Bacterial ribonuclease H poses a problem of mixed chemistry at this site. Glutamates and arginines lie close together on its strands and helices, among patches of tryptophan, methionine and alanine, so an antibody must cover nonpolar surface while accommodating charges of both signs. All structures here are modeled, and every effect on binding is a prediction drawn from them.

Target: MSHVIIHTDGACKGNPGPGGWGAILQTGGGHEKELWGGEPLTTNNRMELMGAIMALEALTRPCRVDLHTDSKYVMQGITEWIRGWKARGWKTADKKPVKNDDLWRRLDEARARHDVKWHWVKGHAGHALNERADQLANRGVEEMRAAR

Starting antibody Fv: VH: EVQLQESGPSLVKPSQTLSLTCSVTGDSLVIPQESWIRKFPGNKLEYMGYINLEGRTFYHPSLKSRISITRDTSKNQHYLQLSSVTTEDTATYYCANKSLEYWGEGTLVTVSA VL: DIVLTQSPATLSVTPGDSVSLSCRASQSVRSALHWYQQKSHESPRLLIKYATELESGIPSRFSGSGSGTDFTLSINSVETEDFGMYFCQQSNKFPWTFGGGTKLEIK

Computed backbone of the complex, before any changes:
């Protein structure tokens, strides 16, 4: 199984507002792939989710993945909350729909295709790949602004 | 790993549509994304546009009314169409990945009567 | 559109010389500035991404510096294979743009 190291980030100008996501995939042999995209009206948490989703969905076959994010929201969802959400049919304890359940279900499906280990990194702490992922997310934002 | 190859006519008449194909071969762990760039006589490079994984296209504003970038994922091919060409569209056309890390060999297209 | 101005237009050197090529942006591109080499009858080749990051497989005699609006590509001890065109490219704001190029030629 191929090993891939992934760094993701999300960005949004306003809440809601134009947003972008970015991902860097290190596929071995010094090779890197950059992914980015955006949404014209979204939130930061949705873009953080999209970074992870799109990176995992872009893999053409099952991989052993080390995925790095600076989003506590993504980390807490994937490591703590998702089990309970699945057990309750994607409802909160108050029986309301889980916020962003469309993307959470998509992420759950995408991660299930791979052997994924999740790593939290402190954002903007000078980590080069995290900063590059942030730049890709901002590129996504600018693309949404230019498309207007 | 991944190889990009442009194909299509080398001579196009003014007012016609320029159509090029980018064929992607080789093995890739990550789904390829392609873009189109052209280099004019005199070494001026222009980023023409790209199509993202979600199918949304982004075009250089000066080309927006004449350009179409599409793909056929079953054939691993991306396509460039540029309508209503003039002699000023004479250039070497390249396909490359979206972030311009890997480029095709390029193909010279001359627009002439 | 963000205009990238490269200088000098031509740089004539002897192999073994060390050189610096300049790229100036009309507005800040932060660190989203990349350098390419293109030799005759070849496709552009990425050298430096994000101002300072050496692309895999590129010799360590190449380096990049700068941020914001002023960027430099440096070549320590030019080799005969280094002669050709050099372009900077920005990806901070769409449409992405290229500089007009610097020709590195043998003296």
């Amino acid at each position: 199984m191929s090993h891939v190291i992934i760094h993701t980030d999300g960005a949004c100008k306003g809440n809601p507002g134009p947003g972008g996501w970015g991902a860097i995939l290190q596929t071995g042999g010094g090779h890197e792939k950059e992914l980015w995209g955006g949404e014209p009206l979204t939130t930061n948490n949705r873009m953080e989710l999209m970074g992870a989703i799109m990176a995992l969905e872009a893999l053409t076959r099952p991989c052993r993945v080390d995925l790095h994010t600076d989003s506590k929201y993504v980390m807490q969802g994937i490591t703590e909350w998702i089990r309970g959400w699945k057990a309750r049919g994607w409802k909160t304890a108050d029986k309301k729909p889980v916020k962003n359940d469309d993307l959470w279900r998509r992420l759950d499906e995408a991660r299930a295709r791979h052997d994924v280990k999740w790593h939290w990194v402190k954002g903007h702490a000078g980590h080069a790949l995290n900063e590059r992922a942030d730049q890709l997310a901002n590129r996504g934002v600018e693309e949404m602004r230019a498309a207007r | 790993e991944v190889q990009l190859q442009e194909s299509g006519p080398s001579l196009v008449k003014p007012s016609q549509t320029l159509s090029l194909t980018c064929s992607v071969t080789g093995d890739s762990l990550v789904i390829p994304q392609e873009s189109w760039i052209r280099k004019f006589p005199g070494n001026k490079l222009e980023y023409m546009g790209y199509i993202n994984l979600e199918g949304r296209t982004f075009y250089h504003p000066s080309l927006k009314s004449r350009i179409s970038i599409t793909r056929d994922t079953s054939k691993n091919q991306h396509y460039l169409q540029l309508s209503s060409v003039t002699t000023e569209d004479t250039a070497t056309y390249y396909c490359a990945n979206k972030s311009l890390e890997y480029w095709g060999e390029g193909t010279l297209v001359t627009v002439s009567a | 559109d963000i205009v990238l101005t490269q200088s000098p237009a031509t740089l004539s050197v002897t192999p073994g010389d060390s050189v610096s090529l300049s790229c100036r942006a009309s507005q800040s591109v932060r660190s989203a500035l990349h350098w390419y080499q293109q030799k005759s009858h070849e496709s552009p080749r990425l050298l430096i991404k994000y101002a300072t990051e050496l692309e895999s497989g590129i010799p360590s005699r190449f380096s990049g510096s700068g941020s914001g609006t002023d960027f430099t590509l440096s070549i320590n001890s030019v080799e005969t294979e280094d002669f050709g065109m050099y372009f900077c490219q920005q990806s901070n704001k769409f449409p992405w743009t290229f500089g007009g190029g610097t020709k590195l030629e043998i003296k």

Numbering is sequential along each chain. Antibody residues are marked heavy or light, and all others belong to the target. Each variant is compared with the parent sequence, the best design up to that point.

## Variant 1

Problem: What happens with heavy Gln33→Lys in CDR-H1 and heavy Phe58→Arg in CDR-H2?

Solution: Predicted affinity is far lower, and the parent stays. Heavy Phe58 rests against Glu143 and Met144 on a helix, whereas arginine only grazes Glu143 and Ala146. Heavy Lys33 trades faint contacts for packing on Trp36, but light Ser31 loses its hydrogen bond to Gln135. Lost nonpolar packing may contribute, though neither substitution is tested alone.

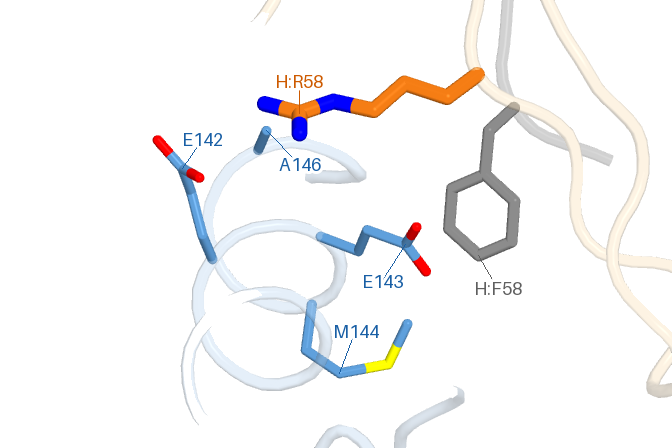
Heavy Phe58→Arg near Glu143, Met144 and Ala146, with the old side chain gray, the new one orange and target residues blue. In every panel, a dashed line is a polar contact in that particular model; the text counts only contacts that most of the models share.

## Variant 2

Problem: How does the design respond to heavy Ser28→Leu in CDR-H1 and heavy Lys98→Arg in CDR-H3?

Solution: It is more likely to bind, by the model, and becomes the parent sequence. Heavy Leu28 keeps serine's backbone hydrogen bond to Thr60. Like lysine, heavy Arg98 packs on Trp36 and bonds to its backbone, but its broader charged tip also forms a salt bridge with Glu143. That may help, although the leucine could matter too.

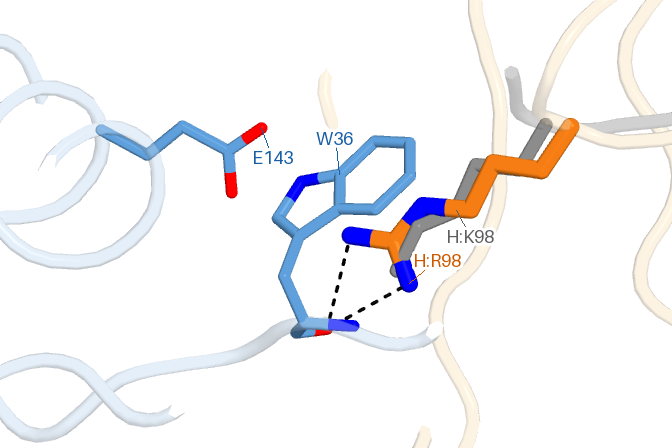
Heavy Lys98→Arg with Trp36 and Glu143.

## Variant 3

Problem: What follows from heavy Arg98→Leu together with light Trp96→Tyr in CDR-L3?

Solution: The variant scores level with the parent, which is retained. Heavy Leu98 still covers Trp36 but cannot make arginine's hydrogen bond or salt bridge. Light Tyr96 leaves Trp36, stays against Arg139 and hydrogen-bonds to Glu143. One polar contact may compensate for the others, or the bridge may be worth little.

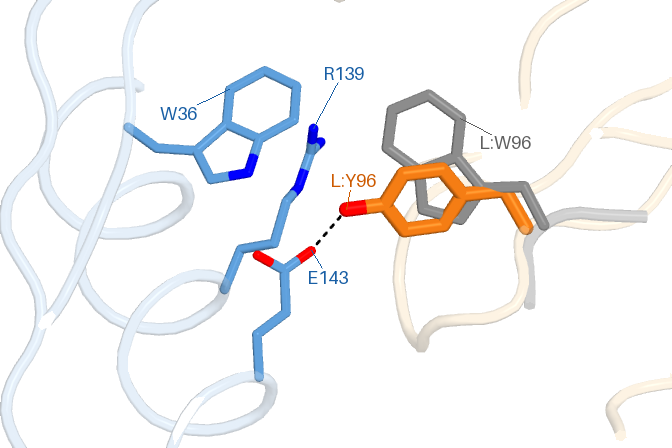
Light Trp96→Tyr with Trp36, Arg139 and Glu143.

## Variant 4

Problem: Do heavy Leu29→Lys in CDR-H1 and heavy Glu101→Tyr in CDR-H3 alter the prediction?

Solution: Predicted affinity is essentially unchanged, so neither is kept. Heavy Lys29 gives up packing on Ser2 and Arg61, adds a bond to the Thr27 backbone and preserves the backbone bonds to Thr60. Heavy Tyr101 hydrogen-bonds to Glu32, Glu34 and Arg132, where glutamate only brushed Glu32, while light Tyr50 loses its bond to Arg139. New hydrogen bonds need not bring a net gain.

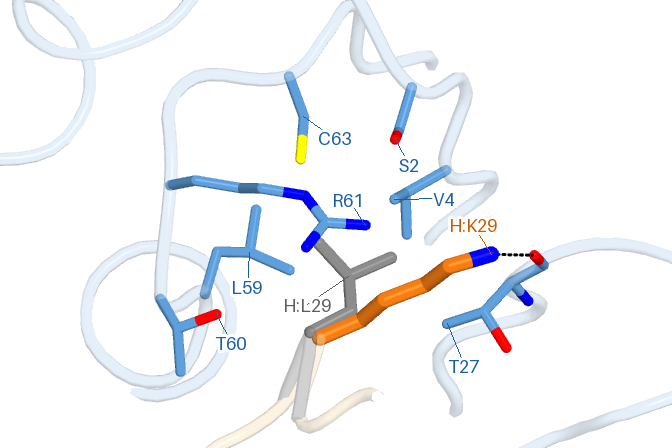
Heavy Leu29→Lys among Ser2, Thr27, Thr60 and Arg61.

## Variant 5

Problem: What is the effect of heavy Ile31→Lys in CDR-H1 with light Ser31→Asn in CDR-L1?

Solution: Predicted affinity is higher, and both substitutions enter the parent sequence. Heavy Lys31 retains isoleucine's packing and backbone bond with Ala58 and adds a hydrogen bond to the Glu57 backbone. Light Asn31 bonds to Gln135, which the parent's serine scarcely reaches. Both appear to extend polar contacts without sacrificing existing ones, and their shares cannot be separated.

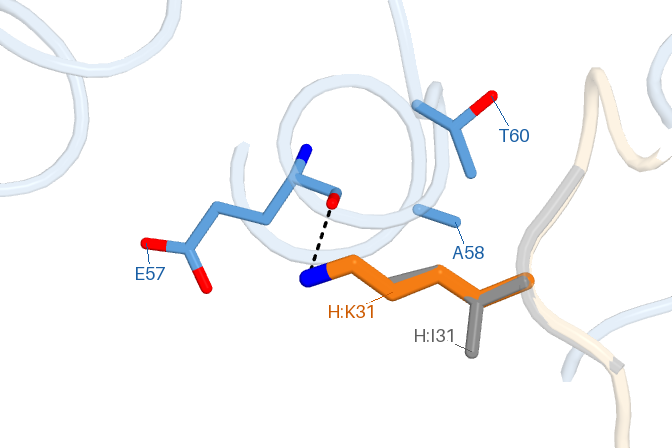
Heavy Ile31→Lys beside Glu57, Ala58 and Thr60.

## Variant 6

Problem: How does heavy Phe58→Arg fare alongside light Tyr50→Val in CDR-L2?

Solution: This variant scores below the parent and is dropped. Light Tyr50 hydrogen-bonds to Glu34 and Arg139 and lies against Glu34, Arg132 and Gln135, spanning strand and helix. Valine, short and without a hydroxyl, only skims Gln135. Heavy Arg58 gains a salt bridge with Glu142 but leaves Met144. Either loss could explain the decline.

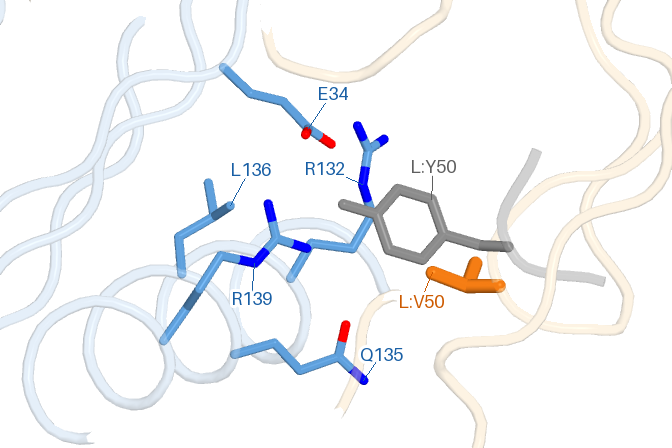
Light Tyr50→Val with Glu34, Arg132, Gln135 and Arg139.

## Variant 7

Problem: Where do heavy Arg56→Lys in CDR-H2 and heavy Glu101→Ser leave the design?

Solution: By the model it is about as likely to bind, and the parent stands. Heavy Lys56 exchanges arginine's packing on Met144 for a bond to the Gly38 backbone and a salt bridge with Glu39, apparently an even trade. Heavy Ser101 makes no lasting contact, but glutamate had little to lose.

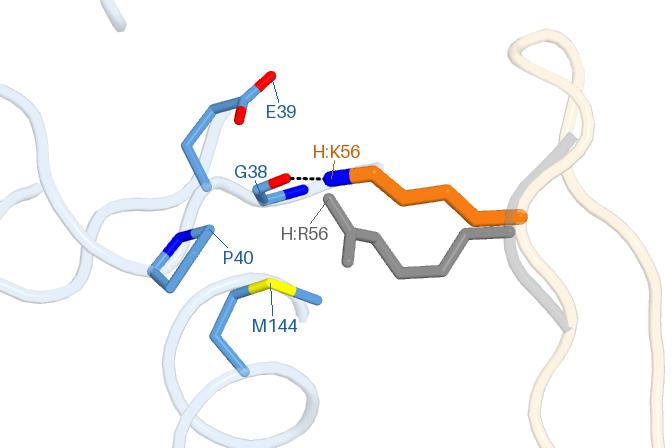
Heavy Arg56→Lys near Gly38, Glu39 and Met144.

## Variant 8

Problem: What results from heavy Tyr50→Lys in CDR-H2 plus light Tyr50→Ser?

Solution: The design is less likely to bind, by the model, and is set aside. Heavy Lys50 replaces hydrogen bonds to Trp36 and Glu143 with a salt bridge to Glu143, while heavy Arg98 loses its own bridge there. Light Ser50 holds none of tyrosine's contacts, and light Glu53 parts from Arg132. As with valine, a small residue seems unable to fill the light tyrosine's place, though the lysine may share the blame.

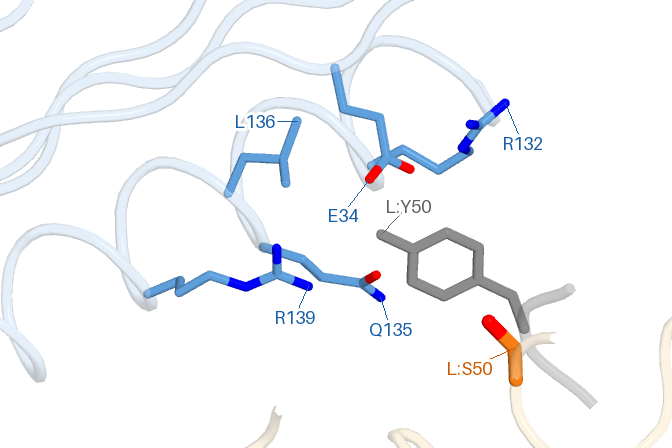
Light Tyr50→Ser with Glu34, Arg132, Gln135 and Arg139.

## Variant 9

Problem: What do heavy Gln33→Glu and heavy Phe58→Leu do together?

Solution: They score above the parent, and both are carried forward. Heavy Leu58 stays on Glu143 and shifts from Met144 to Ala146 and Ala147, small nonpolar residues that plausibly suit its branched shape. Heavy Glu33, like glutamine, only grazes Glu34 and Leu35, so contacts do not reveal its role. Nearby, heavy Tyr50 gains packing on Glu143 and heavy Leu53 on Ala58. The improvement comes despite losing heavy Arg98's salt bridge.

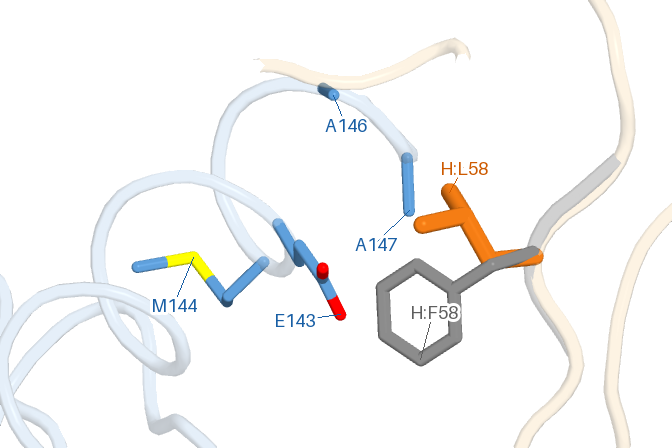
Heavy Phe58→Leu with Glu143, Met144, Ala146 and Ala147.

## Variant 10

Problem: How does the antibody take heavy Tyr50→Phe combined with heavy Arg98→Tyr?

Solution: It scores far below the parent, which remains in place. Lacking a hydroxyl, heavy Phe50 cannot bond to Glu143 and packs on Trp36 instead. Heavy Tyr98 packs on Glu34 and Trp36 and bonds to Trp36 and Arg139, while heavy Leu58 loses both alanines. Since leucine was tolerated at heavy 98 in variant 3, lost charge alone is an unlikely cause. The missing hydroxyl or the added ring may disturb the fit.

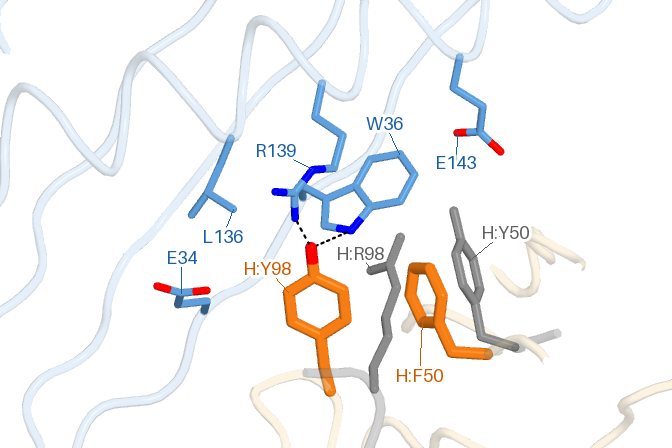
Heavy Arg98→Tyr and heavy Tyr50→Phe with Glu34, Trp36, Arg139 and Glu143.

## Variant 11

Problem: What comes of heavy Glu54→Gln in CDR-H2 and light Ser91→Asn in CDR-L3?

Solution: Predicted affinity holds steady, and the parent is kept. Heavy Gln54 still packs on Met54 and removes a negative charge near Glu39. Light Asn91 keeps serine's bond to Arg139 and adds one through its backbone, while heavy Ser99 loses a bond to Glu34. Relieving the like-charge pairing brings no evident net benefit.

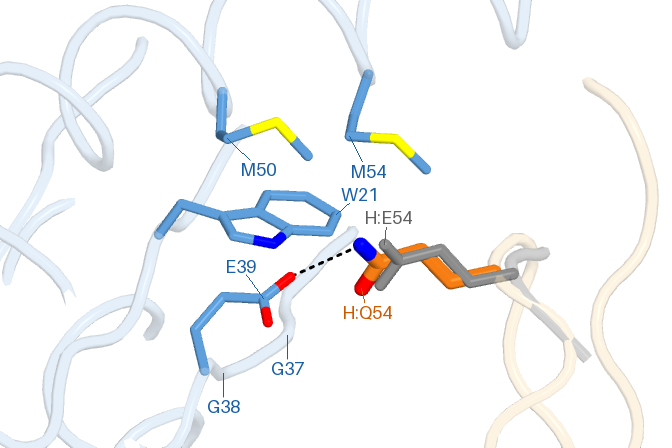
Heavy Glu54→Gln near Glu39 and Met54.

## Variant 12

Problem: Does the prediction move with heavy Glu101→Tyr and heavy Tyr102→Arg, both in CDR-H3?

Solution: The two designs score about alike, so the parent continues. Heavy Tyr101 turns glutamate's glancing contacts into packing on Glu32 and Glu34, with a hydrogen bond to the latter. Heavy Arg102 bonds to His31 in place of Lys33. Once more, a better-connected tyrosine yields no overall advantage.

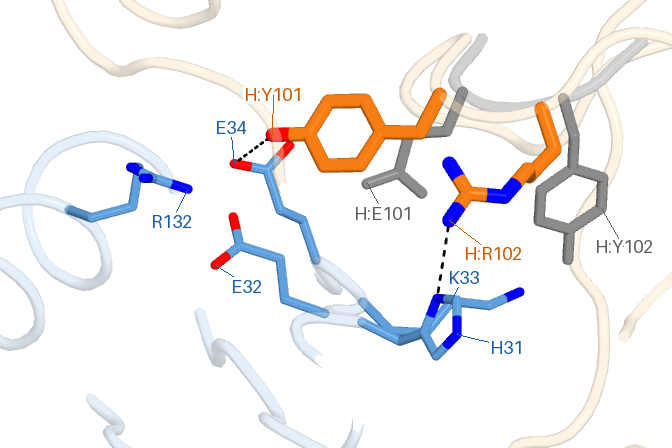
Heavy Glu101→Tyr and heavy Tyr102→Arg along His31, Glu32, Lys33 and Glu34.

## Variant 13

Problem: How do heavy Arg56→Lys and heavy Glu101→Ser behave in the current parent?

Solution: Predicted affinity again stays about the same, and neither is adopted. Heavy Arg56 now bonds to the Gly38 backbone and pairs with Glu39, and lysine keeps only the first contact. Heavy Ser101 drops the faint contacts with Glu32 and Lys33. These interactions seem to count for little.

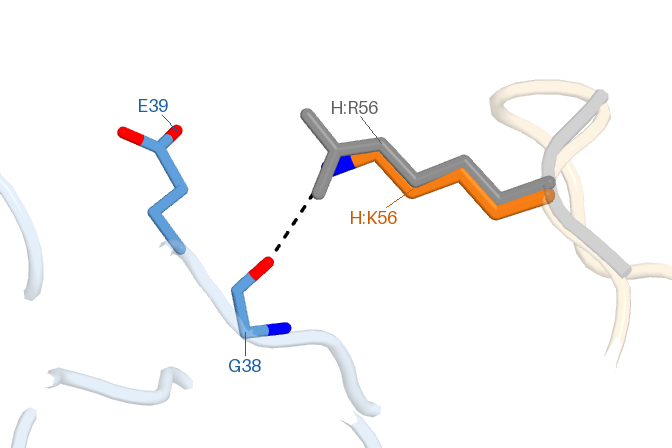
Heavy Arg56→Lys beside Gly38 and Glu39.

## Variant 14

Problem: What changes with heavy Glu54→Leu and light Glu53→Thr in CDR-L2?

Solution: The variant is no more or less likely to bind, by the model, leaving the parent in place. Heavy Leu54 packs on Met54, as glutamate does. Light Thr53 loses both a salt bridge with Arg132 and an unfavorable approach to Glu32, which may cancel. Light Lys49, in the framework, now lies near the similarly charged Arg132.

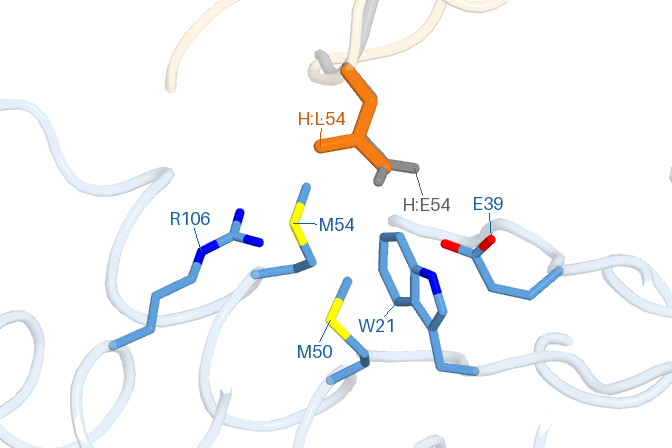
Heavy Glu54→Leu near Trp21, Glu39 and Met54.

## Variant 15

Problem: What if light Glu53→Thr is paired with heavy Arg56→Lys?

Solution: The pair scores on a par with the parent and is not retained. Heavy Lys56 reproduces arginine's contacts with Gly38 and Glu39, and light Thr53 again disengages from Glu32 and Arg132. With so little changing at heavy 56, the light glutamate's salt bridge looks dispensable.

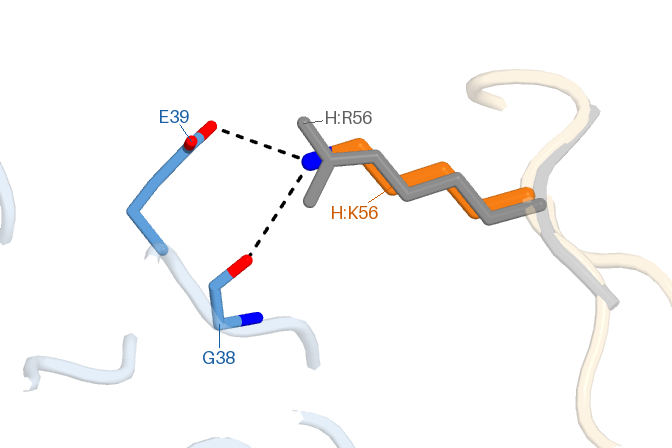
Heavy Arg56→Lys with Gly38 and Glu39.

## Variant 16

Problem: What is predicted for heavy Leu29→Ile with light Trp96→Glu?

Solution: Predicted affinity is comparable, and the parent stays. Heavy Ile29 swaps Ser2 for Cys63 and keeps the backbone bonds to Thr60. Light Glu96 abandons tryptophan's contacts with Trp36 and Glu143 for a salt bridge with Arg139, close to the negative Glu143. Light Tyr50 and light Ser91 lose their bonds to Arg139, while heavy Arg98 regains Glu143. The exchanges appear to balance.

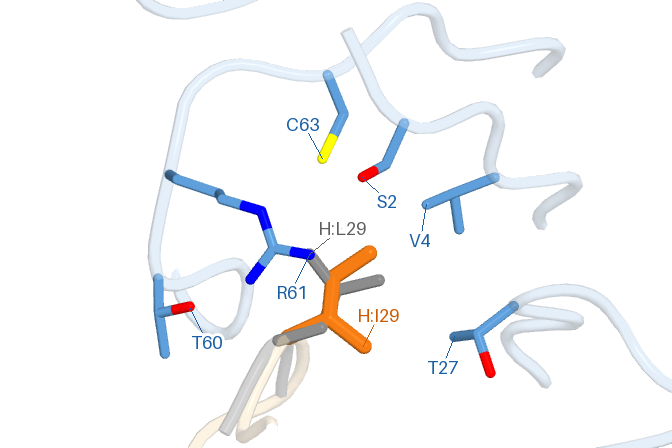
Heavy Leu29→Ile among Ser2, Thr27, Thr60, Arg61 and Cys63.

## The resulting design

Variant 9 is the best overall, with a confidently modeled interface and a predicted affinity far above the start. It carries heavy Ser28→Leu, Ile31→Lys, Gln33→Glu, Phe58→Leu and Lys98→Arg, plus light Ser31→Asn.

Final sequence: VH: EVQLQESGPSLVKPSQTLSLTCSVTGDLLVKPEESWIRKFPGNKLEYMGYINLEGRTLYHPSLKSRISITRDTSKNQHYLQLSSVTTEDTATYYCANRSLEYWGEGTLVTVSA VL: DIVLTQSPATLSVTPGDSVSLSCRASQSVRNALHWYQQKSHESPRLLIKYATELESGIPSRFSGSGSGTDFTLSINSVETEDFGMYFCQQSNKFPWTFGGGTKLEIK

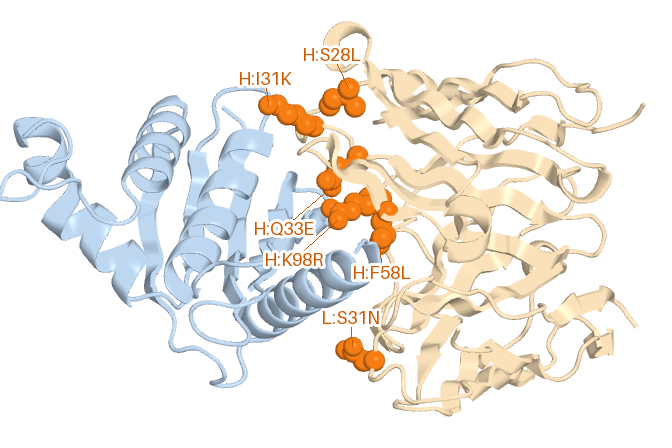
The final complex, with the target pale blue, the antibody pale orange and side chains that differ from the start as orange spheres.

## What the target wants

The predictions favor tyrosine at position 50 of both chains, the heavy one bonding to Glu143 and the light one spanning Glu34 and Arg139. They also favor nonpolar leucine at heavy 58 against the helix alanines, and a long side chain such as arginine at heavy 98 over Trp36. CDR-H1 holds Ala58 and Thr60 through its backbone, with lysine at heavy 31 reaching Glu57, while asparagine at light 31 meets Gln135. Because substitutions came in pairs, these preferences are inferences.

Heavy 29, 54, 56 and 101 and light 53 and 96 tolerate the replacements tried, and an extra salt bridge is no guarantee of higher predicted affinity. The modeled results argue against replacing either Tyr50, against arginine at heavy 58 and, more tentatively, against lysine at heavy 33 or tyrosine at heavy 98.